# Substitutions in a nanobody against a bacterial toxin

The surface that this nanobody covered on its target, a bacterial toxin, ran from the end of a helix through a loop and onto neighbouring strands. It offered a mixture of aromatic rings, prolines, exposed backbone and charged side chains.

Target sequence: MTKQMINYVTVPEFDKDFKTLSKKFRTLEKDFGHMKKYTIETFYEKGVPTTAFVPIEGFCGENYTSNKMRKFSCQSLKGRGSASGIRVIFIWEEETRKITFIEIYFKADQANENKERLQKFIKENFG

Starting nanobody: QVQLQESGGGLVQAGGSLRLSCAASGTILSKYANGWYRQAPGKERELVAGINSYDYTVYADSVKGRFTISRDNAKNTVYLQMNSLKPEDTAVYYCAVGPEAGILHPLYYHYWGQGTQVTVSS

Structure prediction before any mutation:
């Protein structure tokens, strides 16, 4: 059970989301890097259980899990800690150890994830 | 084909002990997360204990200090030792197997056993 590196990719829609939110939250790129290292990698590479993200019902299969990260620390949202309101949607693929970032949004701007993005990605990649 | 078979349930007096076993075929338990869930009538299925491929364990607050999850890799079997049983532990107990590190949420678990009844009398 040695560590295995995670292959991170994004969809173009995520890149647009990220650029837009970075204009509002200037620390977002640094915060996102910290989230990958201390939350995602701690969970998938080191096996440490976490409550920072949960699977999304209806968007999971045998070899992939769609997740919603609800505990994201954003330094630009000082005083909120992990309850910043930033949400990250990602898909984990078990066999390839790949994470695809689908969407990032601020809860005050958007109540819930865009499920059509998830449906499209799943259909195109997992059939 | 993954198959999970629970055993060891039954009727026991409050304060007593039981050991549940889950024998697996078609998979290697030590490569994945192994979980014990329980469901009482009219309630949602809840996590009791989990162990992942890195040997991290988690327990529901209601069972901490009383229940112990363990695994015998040579027998490809996961166990739940249940001590100091209480009537509120009465439920059907399910063994489940999921992705390598995902032990906290039932949607992480892809394969489930049939369940074994545990009944704790006052």
């Amino acid at each position: 059970m040695t560590k295995q590196m995670i292959n991170y990719v994004t969809v173009p829609e995520f890149d647009k989301d990220f650029k837009t939110l970075s204009k509002k939250f200037r620390t977002l790129e640094k915060d996102f890097g910290h989230m990958k290292k201390y939350t995602i990698e701690t969970f998938y590479e080191k096996g440490v259980p976490t409550t920072a993200f949960v699977p999304i019902e209806g968007f999971c299969g045998e070899n992939y899990t769609s997740n919603k990260m609800r505990k994201f620390s954003c330094q630009s949202l000082k005083g909120r800690g992990s309850a910043s309101g930033i949400r990250v949607i990602f898909i984990w693929e078990e066999e390839t150890r790949k994470i695809t970032f689908i969407e990032i949004y601020f809860k005050a701007d958007q109540a819930n994830e865009n499920k059509e993005r998830l449906q499209k990605f799943i259909k195109e990649n997992f059939g | 084909q993954v198959q999970l078979q629970e055993s060891g349930g039954g009727l026991v007096q409050a304060g007593g002990s039981l050991r549940l076993s889950c024998a697996a075929s078609g998979t290697i338990l030590s490569k994945y997360a192994n979980g014990w869930y329980r469901q009482a009538p009219g309630k949602e299925r809840e996590l009791v204990a989990g162990i992942n491929s890195y040997d991290y364990t988690v327990y529901a607050d209601s069972v901490k200090g009383r229940f112990t999850i363990s695994r015998d890799n040579a027998k490809n079997t996961v166990y739940l030792q249940m001590n100091s049983l209480k009537p509120e532990d009465t439920a059907v107990y399910y063994c489940a197997v999921g992705p390598e590190a995902g032990i906290l949420h039932p949607l992480y678990y892809h394969y489930w056993g049939q369940g074994t009844q545990v009944t704790v009398s006052s």

All structures and binding outcomes here were computed predictions, with no affinity measurements behind them. Each variant was made from the template, meaning the best design up to that point, and residues were numbered sequentially along each chain.

## Y108F

Y108F, in CDR3, weakened predicted binding. It removed a hydroxyl and kept the ring, but neither this variant nor the starting design could be placed reliably on the toxin, so contacts offered no explanation.

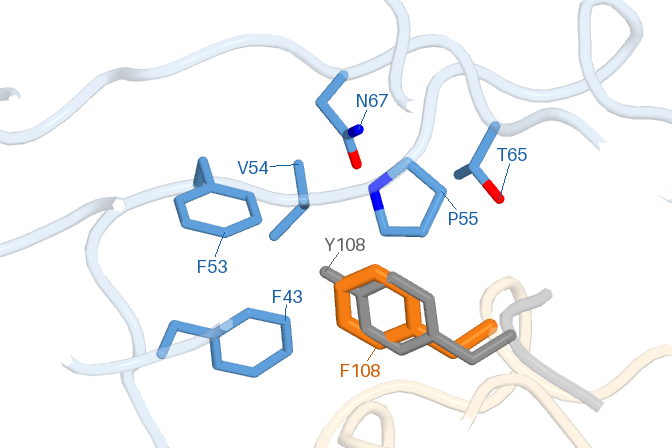
Y108F near target Phe43 and Pro55, with the old side chain gray, the new one orange and target residues blue. Only one of the repeated predictions is pictured each time, with dashes for its possible hydrogen bonds; the discussion ignores those that don't recur across predictions.

## A101V

With A101V in CDR3, predicted binding was far stronger. Where the alanine design had no dependable placement, Val101 rested against target Phe43 and Gly47. Its extra methyl groups probably filled a hydrophobic space at the helix end and anchored the loop. This variant became the template.

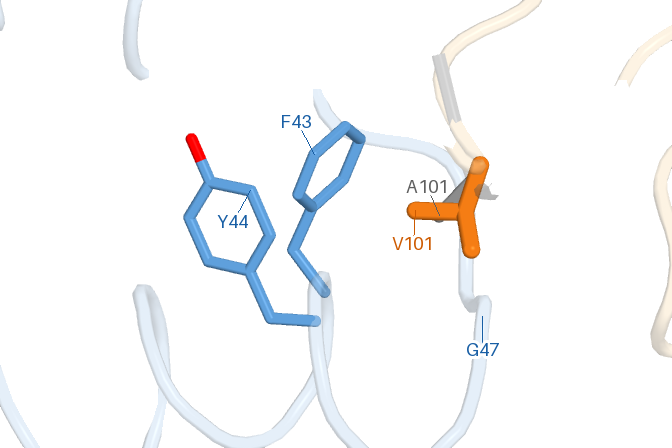
A101V beside target Phe43, Tyr44 and Gly47.

## H110Y

The CDR3 variant H110Y was expected to be a weaker binder. Tyr110 kept the histidine's contact with target Glu62 and added a hydrogen bond to its backbone. Other polar contacts appeared, including a salt bridge from binder Glu100 to target Arg97, but binder Ile103 left target Pro49. That hydrophobic contact may have been worth more than the exposed polar gains.

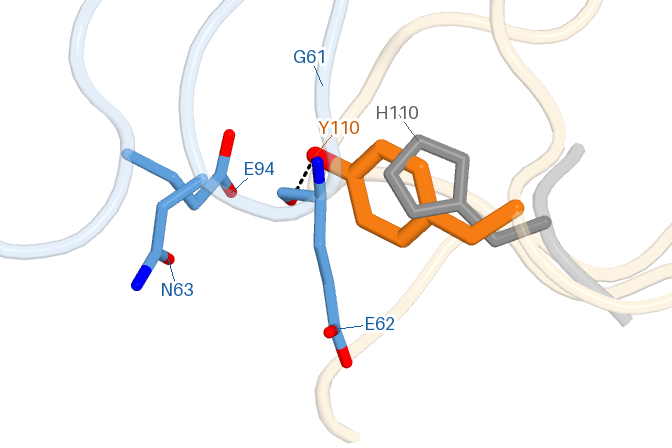
H110Y near target Gly61, Glu62 and Glu94.

## Y54R and L104G

Pairing Y54R in CDR2 with L104G in CDR3 gave weaker predicted binding. Arg54 preserved a hydrogen bond to the backbone of target Glu45, but lost the tyrosine's packing along Glu45, Lys46 and Gly47. Gly104 gave up the leucine's contact with target Pro49. Either loss could have been responsible.

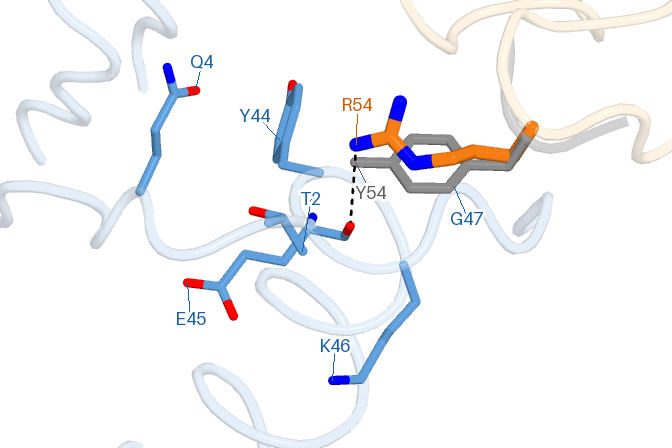
Y54R beside target Glu45, Lys46 and Gly47.

## Y56Q

Predicted binding became much weaker with Y56Q in CDR2. Tyr56 had lain across target Gly47, Val48 and Pro49, whereas the glutamine variant had no reliable binding position. A flexible amide was probably a poor replacement for a broad ring on this loop.

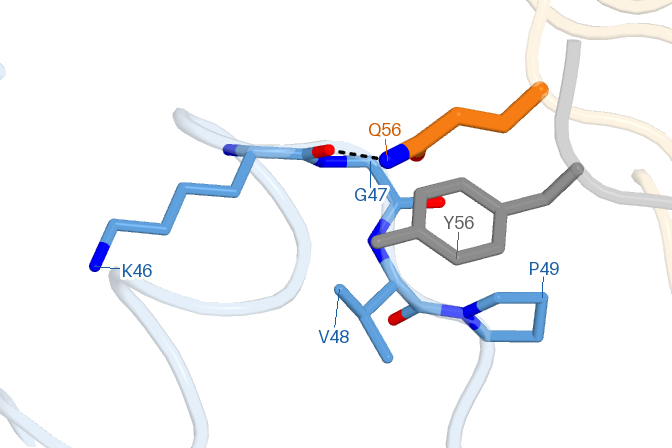
Y56Q near target Gly47, Val48 and Pro49.

## Y54A and Y56E

Together, the CDR2 substitutions Y54A and Y56E left predicted binding far weaker. The tyrosines had covered the target from Glu45 to Pro49, and without them the complex was uncertain. Loss of aromatic surface was a likely cause, although the effects of the two substitutions could not be separated.

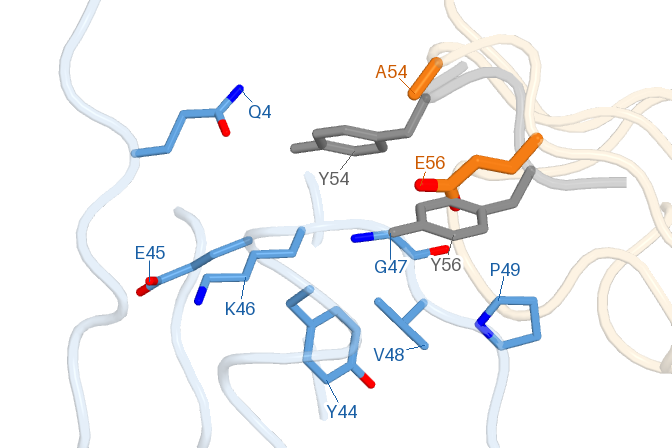
Y54A and Y56E laid onto the template's pose, near target Glu45 through Pro49.

## Y111L

Y111L, late in CDR3, produced a weaker predicted binder. Neither tyrosine nor leucine touched the target consistently, and binder Glu100 actually gained contacts with target Glu94 and Arg97. The contacts did not explain the result.

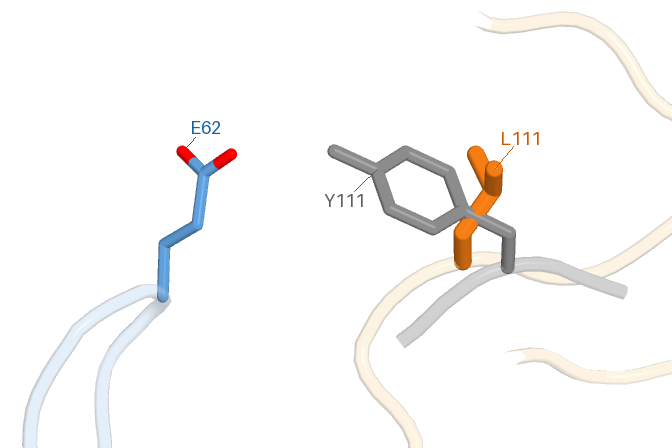
Y111L near target Glu62.

## L104F and Y108Q

The variant carrying L104F and Y108Q in CDR3 was expected to bind much more weakly. In the template, Leu104 met target Pro49, and Tyr108 leaned on target Phe43 and Pro55. No trustworthy arrangement remained afterwards. Losing the ring at 108, adding bulk at 104, or both may have unsettled the loop.

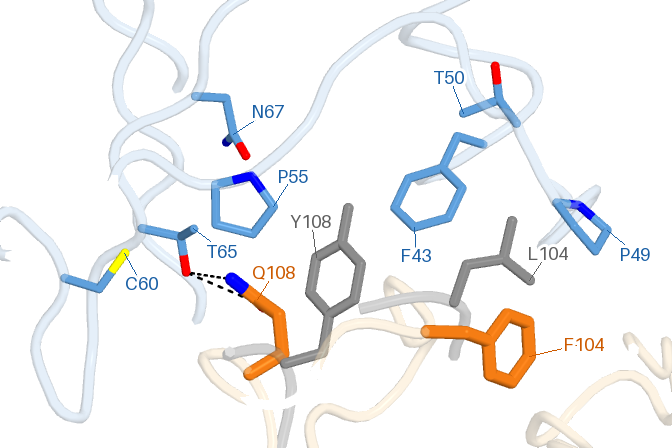
L104F and Y108Q near target Phe43, Pro49, Thr50 and Pro55.

## I103F

Predicted binding was weaker after I103F in CDR3. Like the isoleucine, Phe103 touched target Pro49, but binder Val58 and Leu104 lost their hold on that proline. The larger ring seemed to crowd its neighbours out, a cost that new contacts with target Thr65 and Arg97 apparently did not repay.

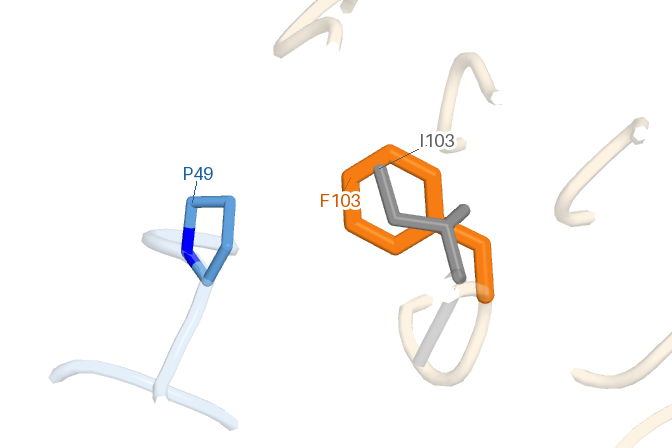
I103F beside target Pro49.

## Y32K

In CDR1, Y32K strengthened predicted binding. Neither side chain made a lasting target contact. Binder Glu100 gained a salt bridge with target Arg97, but weaker variants had gained it too, so it was not a sufficient explanation. The added positive charge may have suited the site's glutamates from a distance. The template now carried A101V and Y32K.

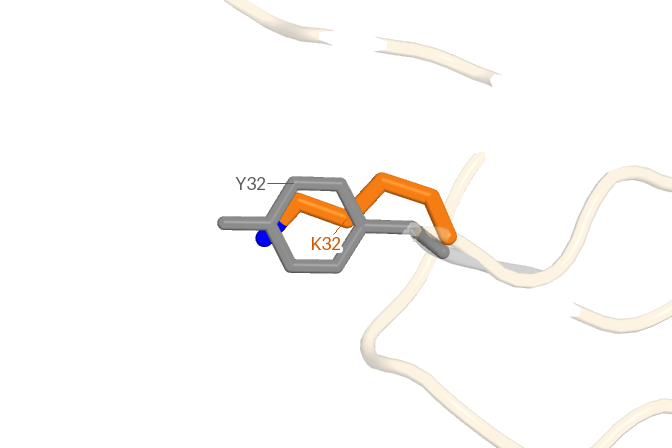
Y32K, with no target residue close enough to be drawn.

## G102I and L104I

Combining G102I and L104I in CDR3 made predicted binding far weaker. Gly102 had only grazed target Phe43, while Leu104 lay against target Pro49 and Thr50. The variant could not be positioned with confidence. Glycine allows tight turns that isoleucine resists, which might explain the result, though altered branching at 104 could also have mattered.

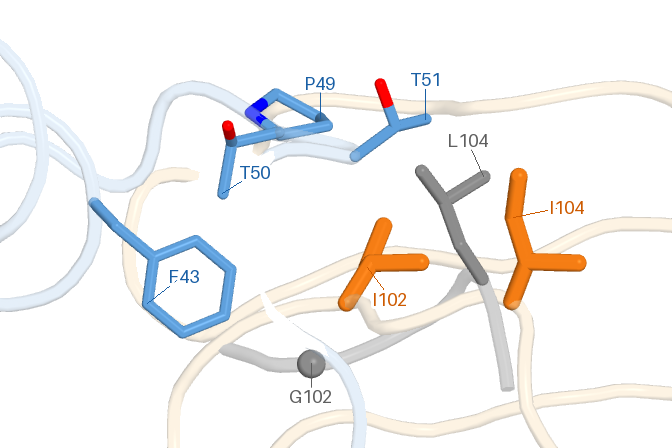
G102I and L104I near target Phe43, Pro49 and Thr50.

## V101F and I103V

A much weaker binder was predicted when V101F and I103V entered CDR3 together. Phe101 still met target Phe43 but traded Gly47 for Tyr44 and Trp92, and Val103 stayed on target Pro49. Meanwhile, binder Tyr54 lost its hydrogen bond to target Glu45. The bulky ring may have shifted the nanobody, although neither substitution was tested alone.

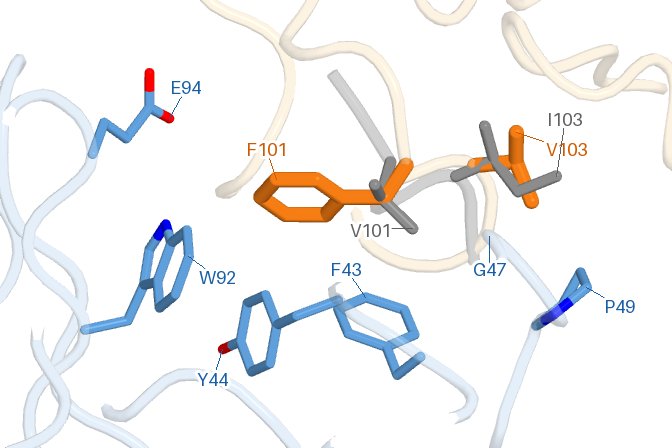
V101F and I103V near target Phe43, Tyr44, Pro49 and Trp92.

## Y108W

Enlarging a CDR3 ring through Y108W weakened predicted binding. Trp108 retained the tyrosine's contacts with target Phe43 and Pro55 and also reached Phe53. However, binder His105 came away from target Pro55, and binder His110 from target Glu62. The local gain appeared to disturb the rest of the loop.

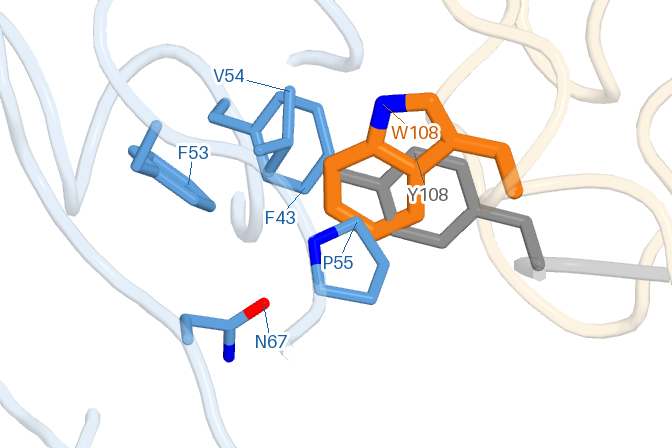
Y108W beside target Phe43, Phe53 and Pro55.

## Y54F

Y54F in CDR2 left predicted binding essentially unchanged. Phe54 covered target Glu45, Lys46 and Gly47 as tyrosine had, without the hydrogen bond to the Glu45 backbone. This suggested that the ring mattered more than the hydroxyl. The template kept Tyr54.

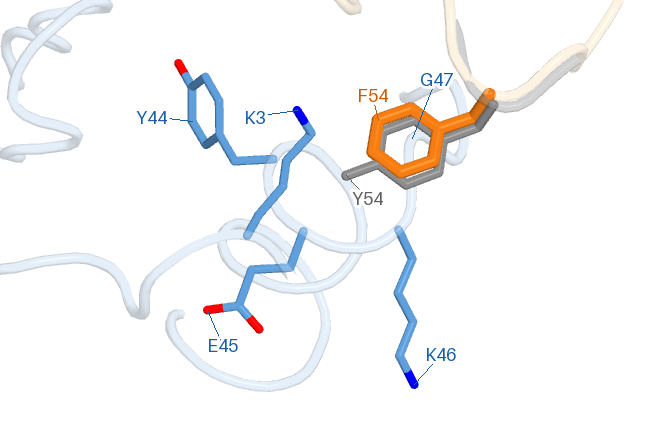
Y54F beside target Glu45, Lys46 and Gly47.

## Y54R and V101A

With Y54R in CDR2 and V101A in CDR3, predicted binding was far weaker. The pair removed the ring lying along target Glu45 to Gly47 and the valine touching target Phe43 and Gly47, and the nanobody's placement became uncertain. This agreed with the earlier benefit of A101V, though Arg54 may have added to the loss.

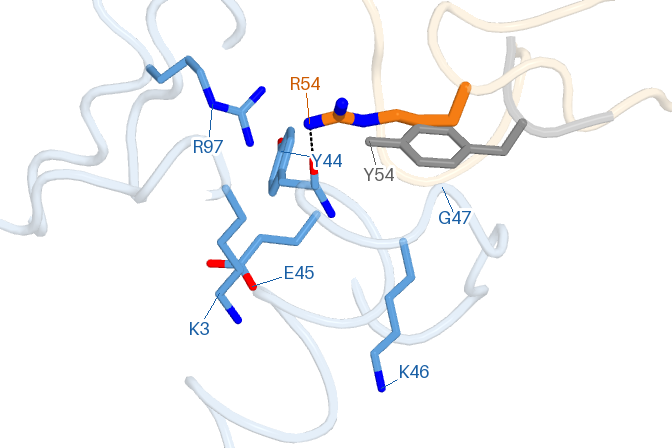
Y54R near target Glu45, Lys46, Gly47 and Arg97.

## L29S and L104N

The variant with L29S in CDR1 and L104N in CDR3 was expected to be a stronger binder. Position 29 had no persistent target contact before or after. Asn104 exchanged the leucine's packing on target Pro49 and Thr50 for a hydrogen bond to the Thr50 backbone, a natural partner for an amide.

Elsewhere, binder Lys32 formed a salt bridge with target Glu94, while also nearing the like charge of target Arg97. Binder Glu100 swapped salt bridges with target Lys3 and Arg97 for a hydrogen bond to target Thr65. Neither substitution could be credited alone, and both were carried forward.

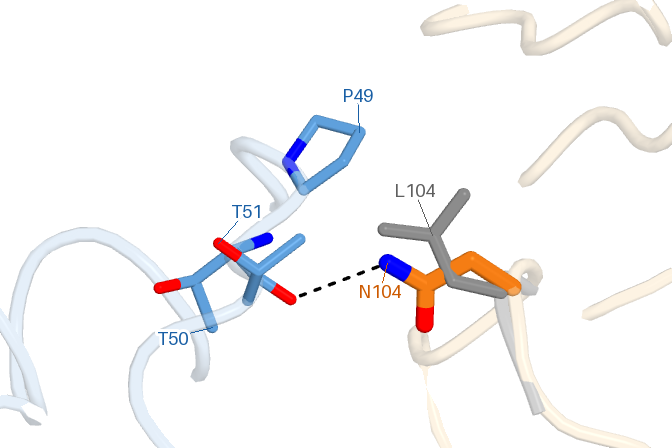
L104N beside target Pro49, Thr50 and Thr51.

## The resulting design

The best design combined L29S, Y32K, A101V and L104N. Its predicted binding was far stronger than that of the starting nanobody, and its interface was modelled with confidence.

Final nanobody: QVQLQESGGGLVQAGGSLRLSCAASGTISSKKANGWYRQAPGKERELVAGINSYDYTVYADSVKGRFTISRDNAKNTVYLQMNSLKPEDTAVYYCAVGPEVGINHPLYYHYWGQGTQVTVSS

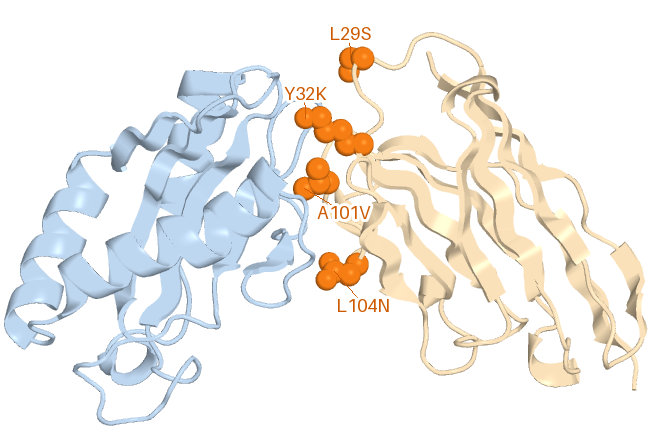
The final complex, with the target pale blue, the binder pale orange and side chains that differ from the start as orange spheres.

## What this target wanted from a binder

The predictions favored close packing around target Phe43, Gly47, Pro49 and Pro55. In the binder's CDR2, that meant an aromatic ring at 54, with or without a hydroxyl, and tyrosine at 56. In CDR3, valine suited 101, isoleucine outperformed phenylalanine at 103, and tyrosine was preferred to the other rings tried at 108. Around the edge, the predictions favored binder Lys32, His110 and Tyr111. Support for Gly102, Ser29 and a backbone-bonding Asn104 came only from paired substitutions.

The changes to avoid, by these predictions, were replacing the interface rings with small or polar side chains and adding bulk within CDR3. New contacts alone were a poor guide, since several variants gained them while neighbouring residues lost their packing and predicted binding weakened.